A tryptophan on a helix is the most distinctive residue at this site on superoxide dismutase from Roseiflexaceae bacterium. The binder is a 71-residue minibinder. All structures and binding effects are computed rather than measured, and may be mistaken.

Target sequence: MKVLIIARLRAEATAERIAPHIRAQAAAVWHTYKSNQLREMYYWANENKPGGAVLVYETGTVEAARDLAQSLPIAQAELVDVEVYVLEPYLNVEALFAASGEPINA

Starting binder sequence: MNVTIEIEKEEGYTAITIVISYTDDDGNDYYYEIIIFIDDDGNDVMVFVFFEYKDKNGDTSFAIFFFLRRR

Structure prediction before any mutation:
Amino acid sequence: MKVLIIARLRAEATAERIAPHIRAQAAAVWHTYKSNQLREMYYWANENKPGGAVLVYETGTVEAARDLAQSLPIAQAELVDVEVYVLEPYLNVEALFAASGEPINA
Amino acid sequence: MNVTIEIEKEEGYTAITIVISYTDDDGNDYYYEIIIFIDDDGNDVMVFVFFEYKDKNGDTSFAIFFFLRRR
Repeated sequence: MKVLIIARLRAEATAERIAPHIRAQAAAVWHTYKSNQLREMYYWANENKPGGAVLVYETGTVEAARDLAQSLPIAQAELVDVEVYVLEPYLNVEALFAASGEPINA
Repeated sequence: MNVTIEIEKEEGYTAITIVISYTDDDGNDYYYEIIIFIDDDGNDVMVFVFFEYKDKNGDTSFAIFFFLRRR
């Protein structure tokens, strides 16, 4: 299954708190990518201020993806808030093919 | 400008760490840590950049950049 992780930087995540974890963070991302667990990763910033990261994991359970995200050095340092969403892209496509007359805008 | 490059050959990939630090004429500090992972086949490349800026008054900001290319 695909699992979306949103890791939002907390207010106390200063450069000084983040810097010691950068090498370990990069290594953890690389290893999970090479093991085919991490599929996609992106960082975002608003008005030149880093906001966090988006990760897409491929795992057998949602708990496995949550554990991968929580094991990241930045998460272990309590510098991010982690949100977890199971992605199911085909359910909406099936509803469209069922010829429903109802609007889907929600 | 100070530049260091560390290359670590591991089983199945190479890790390259580039550290760049620089102070401009106004006393502002710039710091980059660039970490590059390349698998032995060259099919996968990951680049992680941590950038820190400290102005002459000690006020800091930072940015993170990330690329992941696969084939």

The target helix runs past Ile22, Arg23, Ala26, Val29, Trp30, Tyr33 and Lys34, beside a strand bearing Met41 and Tyr43. The target's Leu9, Ala15, Ile18 and Pro50 form a nonpolar patch at one end. The binder covers this surface with its strands. Each trial modifies the baseline, the best design so far, and is compared with it.

## Trial 1

Changing phenylalanine 50 to valine and arginine 70 to alanine is predicted to reduce affinity. Binder Phe50, on strand 4, spans the target's Ala15, Ile18, Ala19 and Ile22, whereas the shorter valine reaches only Ile22. Binder Ala70 loses a hydrogen bond to the backbone of target Arg39. Either loss could be responsible, and neither substitution is kept.

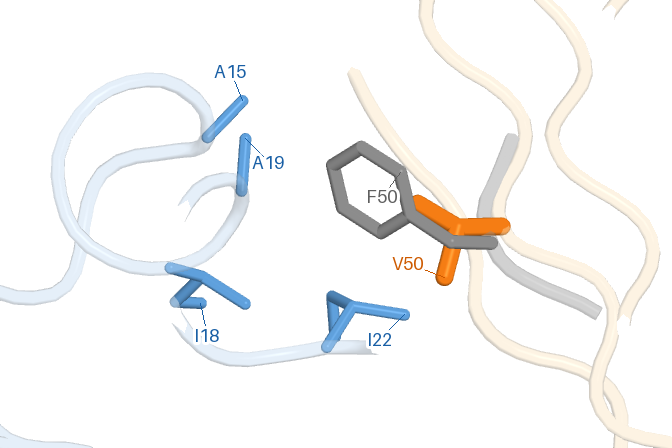
Phenylalanine 50 to valine near target Ala15, Ile18, Ala19 and Ile22, with the old side chain gray, the new one orange and target residues blue. Only one of the repeated predictions is pictured each time, with dashes for its possible hydrogen bonds; the text counts only contacts that most of the models share.

## Trial 2

When phenylalanine 62 is changed to tryptophan and arginine 71 to glutamine, predicted affinity rises. On strand 5, binder Trp62 retains the target's Leu9, Ala15, Ile18 and Pro50, adds Thr14 and Lys49, and forms a backbone hydrogen bond with Asn48. Binder position 71 makes no lasting contact in either form, so fuller coverage by the larger ring is the likelier cause. Both substitutions enter the baseline.

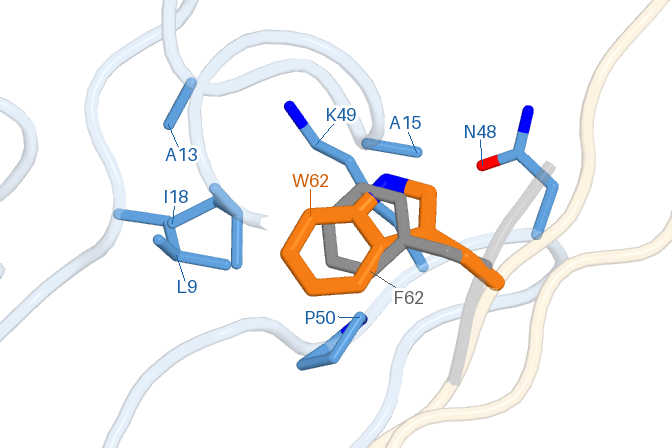
Phenylalanine 62 to tryptophan among target Leu9, Ala15, Ile18, Asn48, Lys49 and Pro50.

## Trial 3

For phenylalanine 48 to tryptophan, phenylalanine 66 to tyrosine and leucine 68 to phenylalanine, the model indicates impaired binding. Binder Trp48 trades the target's Ile22 and Tyr43 for Gln25, Val29 and Met41. Binder Tyr66 hydrogen-bonds to the target's Met41 backbone, and Phe68 reaches Trp30. However, binder Ile35 and Phe50 lose contact with target Ala26 and Ala15, respectively, suggesting that the added bulk disturbs the fit. The baseline stands.

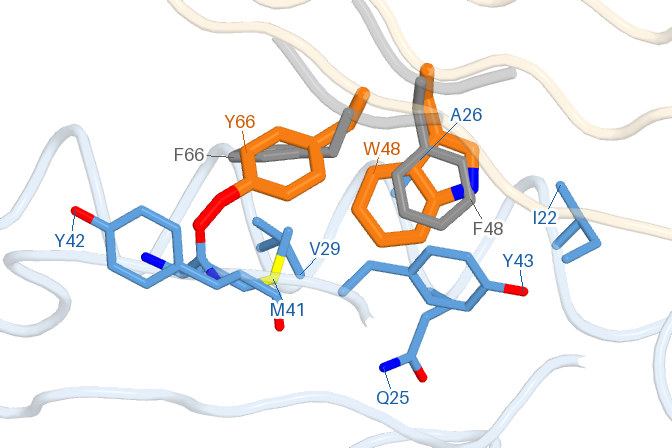
Phenylalanine 48 to tryptophan and phenylalanine 66 to tyrosine near target Ile22, Val29, Met41 and Tyr43.

## Trial 4

The variant with phenylalanine 66 to leucine and arginine 69 to lysine is predicted to be an equivalent binder. Binder Leu66 gives up the target's Val29 but still rests against Met41 and Tyr43, so a ring appears unnecessary here. Binder position 69 only grazes target Tyr33 in either form. Neither change is adopted.

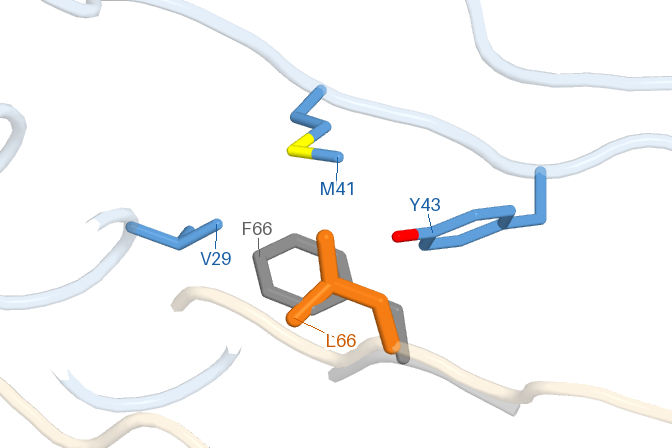
Phenylalanine 66 to leucine beside target Val29, Met41 and Tyr43.

## Trial 5

With phenylalanine 50 to valine and alanine 63 to phenylalanine, computed binding weakens. Binder Val50 again retains only the target's Ile22, while Phe63 meets target Asn48. The recurrence points to the lost ring at position 50, although that substitution is never tested alone. The variant is discarded.

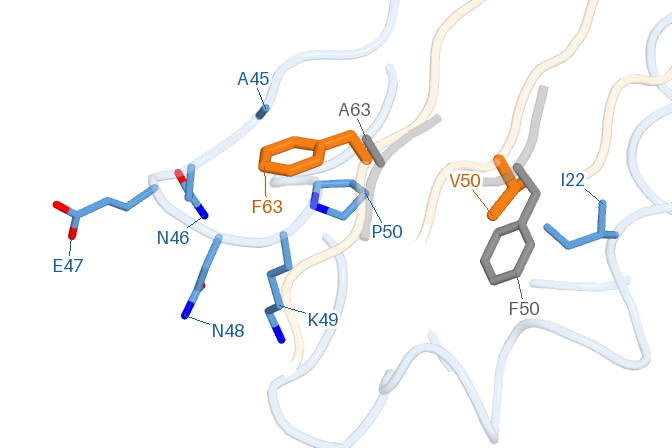
Phenylalanine 50 to valine and alanine 63 to phenylalanine with target Ile22, Asn48 and Pro50.

## Trial 6

The variant combining tyrosine 13 to alanine, methionine 46 to leucine and tryptophan 62 to lysine is expected to bind far less strongly. Binder Lys62 hydrogen-bonds to the target's Ala13 backbone but loses Leu9, Lys49 and the bond to Asn48. A slender, charged chain plausibly covers this patch poorly. Binder Leu46 also loses target Ala26, while binder Ala13 still touches target Trp30. The effects cannot be separated, and none of the changes is kept.

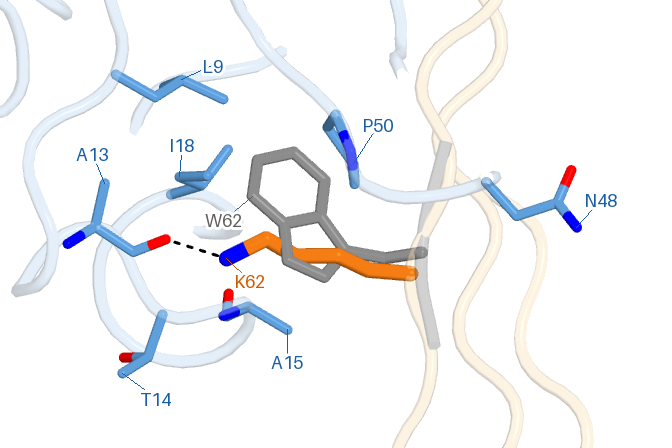
Tryptophan 62 to lysine near target Leu9, Ala13, Ala15, Ile18 and Pro50.

## Trial 7

Incorporating valine 19 to glutamine and arginine 69 to tyrosine is predicted to leave affinity about the same. Binder Val19 and Arg69 merely brush the target's Arg23 and Tyr33, respectively, and their replacements make no persistent contact. Both positions appear peripheral, and the baseline is unchanged.

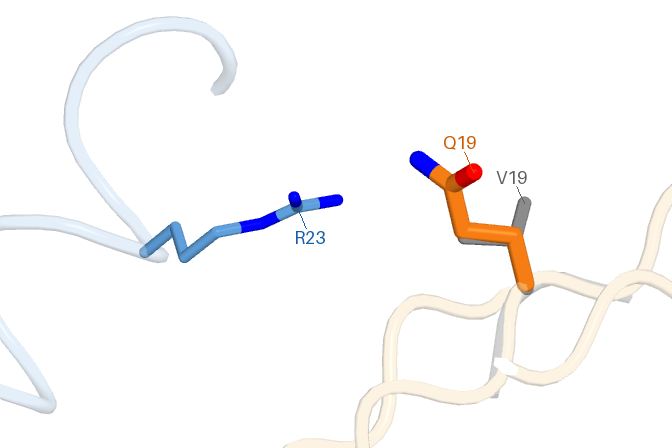
Valine 19 to glutamine near target Arg23.

## Trial 8

When aspartate 44 is changed to valine and phenylalanine 48 to tryptophan, predicted affinity falls sharply. Binder Asp44 lies against the target's Trp30 and Tyr33 and forms a salt bridge with Lys34, whereas valine makes no stable contact. Binder Asp39 loses its own bridge to Lys34, and Trp48 again gives up target Ile22 and Tyr43. Lost charge pairing probably compounds a poor fit, and the pair is dropped.

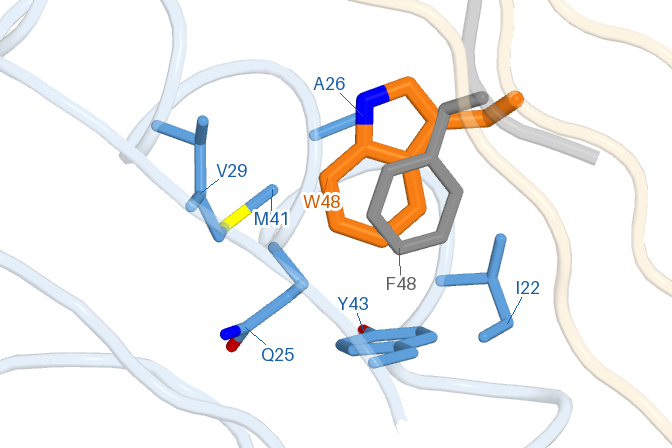
Phenylalanine 48 to tryptophan among target Ile22, Gln25, Ala26, Val29, Met41 and Tyr43.

## Trial 9

For threonine 17 to isoleucine, glutamate 52 to valine and alanine 63 to methionine, the model indicates essentially unaltered binding. Binder Ile17 and Val52 preserve contact with the target's Arg23 and Ala15, respectively. Binder Met63 engages target Ala45, Asn48 and Pro50, but neighboring Trp62 loses target Thr14 and its bond to Asn48. Gains and losses may cancel, and the baseline stays.

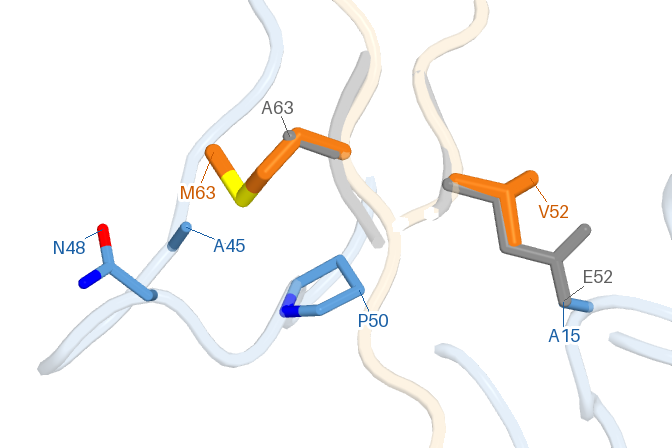
Alanine 63 to methionine and glutamate 52 to valine near target Ala15, Ala45, Asn48 and Pro50.

## Trial 10

The variant with glutamate 33 to glutamine and isoleucine 35 to tryptophan is predicted to be a weaker binder. On strand 3, neutral Gln33 forfeits the salt bridge to target Arg23, although binder Glu8 forms one instead. Binder Trp35 keeps the target's Arg23 and Ala26 but loses Ile22. Either the lost charge or the bulk could explain the result, and neither change is retained.

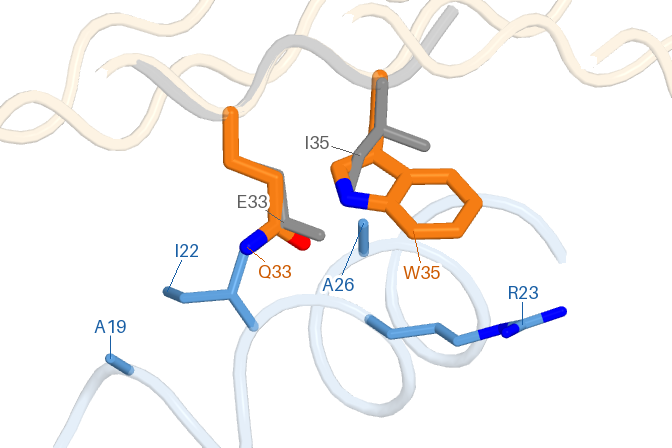
Isoleucine 35 to tryptophan and glutamate 33 to glutamine near target Ile22, Arg23 and Ala26.

## Trial 11

With glutamate 33 to tryptophan, isoleucine 35 to tyrosine and arginine 70 to isoleucine, modelled binding weakens. Binder Tyr35 preserves the isoleucine's contacts, and Ile70 stays against target Tyr33, but binder Trp33 finds no steady partner. Target Arg23 loses its bridges to binder Glu33 and Glu6 while gaining one to Glu8. Poorer pairing of this arginine is a plausible cause, and the variant is set aside.

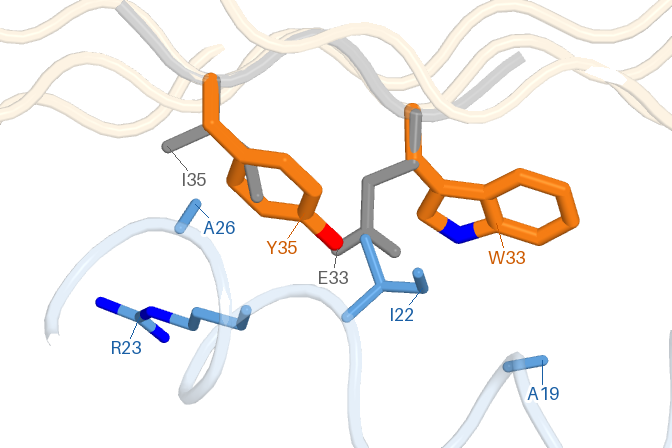
Isoleucine 35 to tyrosine and glutamate 33 to tryptophan near target Ile22, Arg23 and Ala26.

## Trial 12

The variant carrying glutamate 33 to threonine and phenylalanine 37 to asparagine is expected to bind less strongly. Binder Thr33 touches the target's Ile22 but cannot pair with the charge of Arg23. Binder Asn37 keeps target Trp30 yet uncovers Ala26 and Ala27, whose small side chains leave room for a flat ring. Both losses may contribute, and the baseline stands.

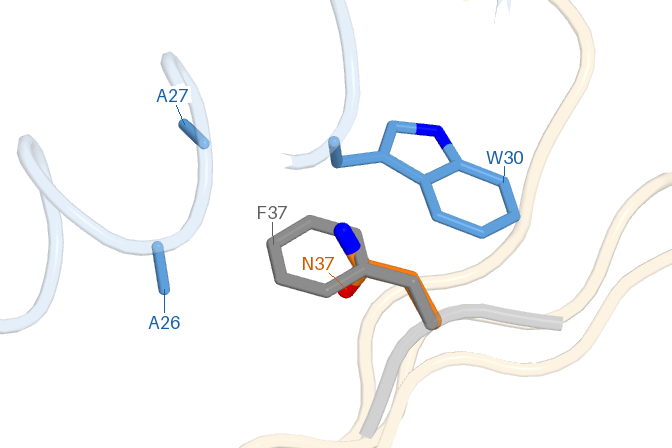
Phenylalanine 37 to asparagine beside target Ala26, Ala27 and Trp30.

## Trial 13

Incorporating phenylalanine 48 to methionine, alanine 63 to glutamine and phenylalanine 66 to leucine is predicted to boost affinity. Binder Met48 exchanges the target's Ile22 for Gln25 and Val29 while keeping Ala26 and Tyr43. Tryptophan at this position loses Tyr43, so a flexible chain may fit better. Binder Gln63 and Trp62 hydrogen-bond to the backbones of target Asn48 and Ala13, respectively, though Trp62 gives up its bond to Asn48. Binder Leu66 appears neutral in trial 4, making Met48 or Gln63 the likelier source of the gain. All three enter the baseline.

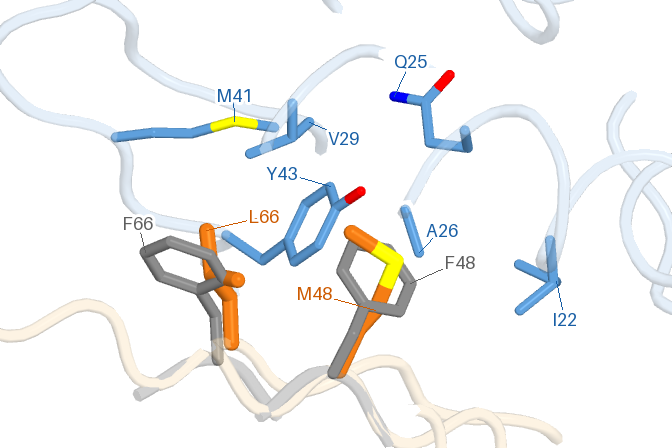
Phenylalanine 48 to methionine and phenylalanine 66 to leucine near target Gln25, Ala26, Val29, Met41 and Tyr43.

## Trial 14

When phenylalanine 37 is changed to histidine, glutamate 52 to leucine and tryptophan 62 to glutamate, predicted affinity falls steeply. Binder Glu62 gains a salt bridge to the target's Lys49 but abandons Leu9, Thr14 and Ile18. Binder His37 loses target Ala26, while Leu52 keeps target Ala15. As with lysine at position 62, a new polar bond does not seem to make up for lost nonpolar coverage. The variant is discarded.

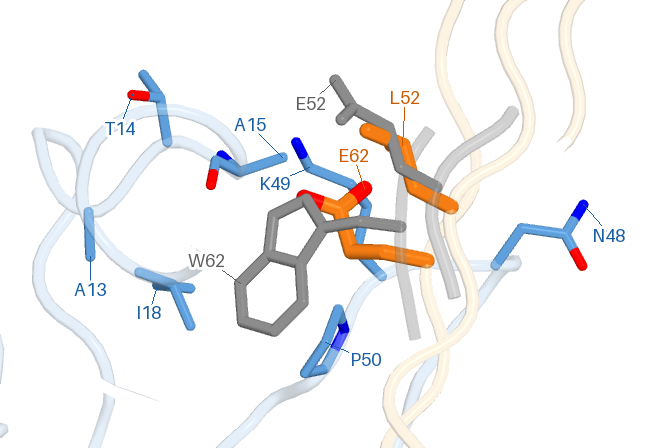
Tryptophan 62 to glutamate and glutamate 52 to leucine near target Ala15, Ile18, Lys49 and Pro50.

## Trial 15

For threonine 17 to isoleucine, tyrosine 53 to lysine and arginine 69 to lysine, the model indicates little change in binding. Binder Ile17 sits more fully against target Arg23, while neither lysine engages the target appreciably. Binder Tyr13 and Trp62 lose hydrogen bonds to target His31 and Ala13 without evident net cost. The baseline is retained.

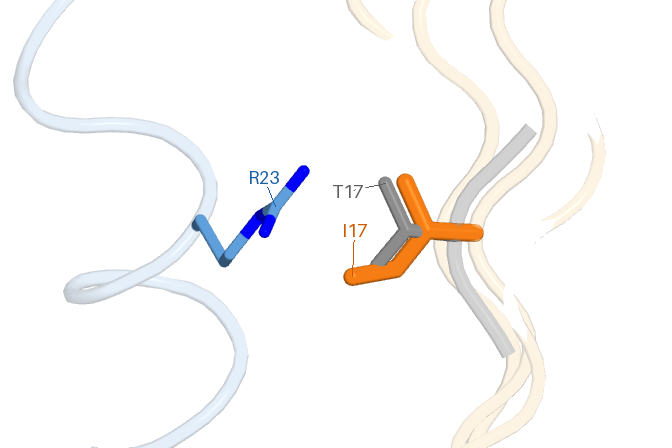
Threonine 17 to isoleucine beside target Arg23.

## Trial 16

The variant with alanine 15 to valine, threonine 17 to isoleucine and leucine 68 to methionine is predicted to be an equivalent binder. Binder Met68 extends beyond the target's Tyr33 to Glu40 and Met41, and Ile17 again meets target Arg23. Binder position 15 stays out of contact. The contacts do not explain why the extra coverage brings no gain, and nothing is carried forward.

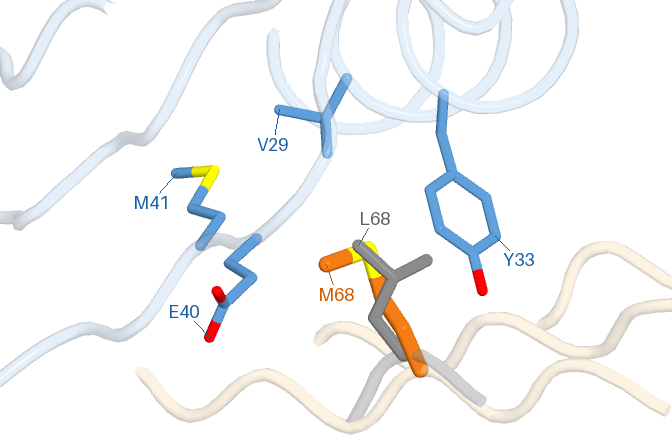
Leucine 68 to methionine near target Tyr33, Glu40 and Met41.

## Trial 17

With glutamate 11 to proline and threonine 17 to isoleucine, predicted binding holds steady. Binder position 11 lies in a loop with no lasting target contact. Binder Ile17 once more leans on target Arg23, a contact that appears to add little. Neither substitution is adopted.

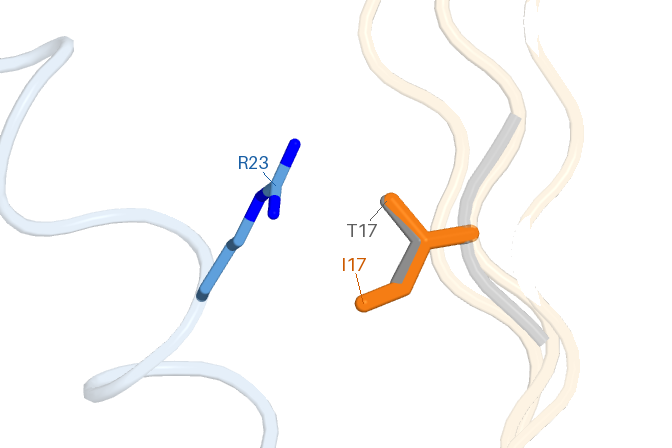
Threonine 17 to isoleucine next to target Arg23.

## Design preferences

The best design comes from trial 13. It carries Met48, Trp62, Gln63, Leu66 and Gln71, has a confidently modelled interface, and is predicted to bind better than the starting design.

Final binder sequence: MNVTIEIEKEEGYTAITIVISYTDDDGNDYYYEIIIFIDDDGNDVMVMVFFEYKDKNGDTSWQIFLFLRRQ

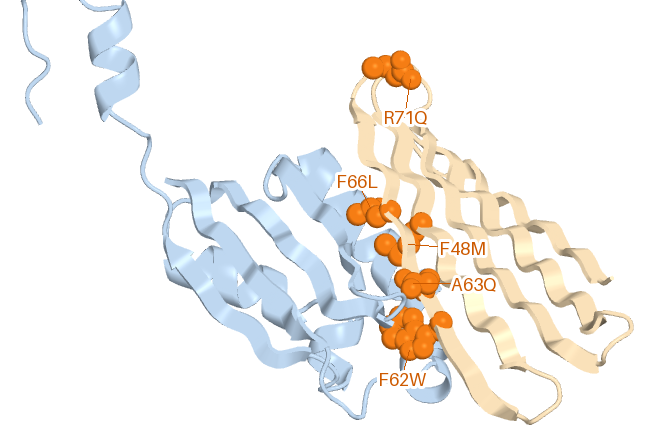
The final complex, with the target pale blue, the binder pale orange and side chains that differ from the start as orange spheres.

The predictions favor a nonpolar center with acidic edges, although every trial combines substitutions and individual roles are inferred. Large rings suit binder position 62, over the target's Leu9, Ala15, Ile18 and Pro50; position 50, over Ala15, Ile18, Ala19 and Ile22; and position 37, over Ala26, Ala27 and Trp30. Medium-sized nonpolar chains suit binder positions 35, 46, 48 and 66, along the target helix and its neighboring strand. Glutamine at binder position 63 offers a hydrogen bond to the target's Asn48 backbone.

At the edges, binder Asp39 and Asp44 pair with target Lys34, and binder Glu6 and Glu8 with target Arg23. Binder Glu33 also appears worth keeping: its salt bridge is absent from the final model, but every variant replacing it fares worse.

Extra contact at binder positions 17 and 68 brings no evident benefit. The predictions disfavor designs that place a charge at binder position 62, shrink the ring at 50, make 37 polar, put tryptophan at 48 or an aromatic ring at 35, or remove the acids at 33 and 44.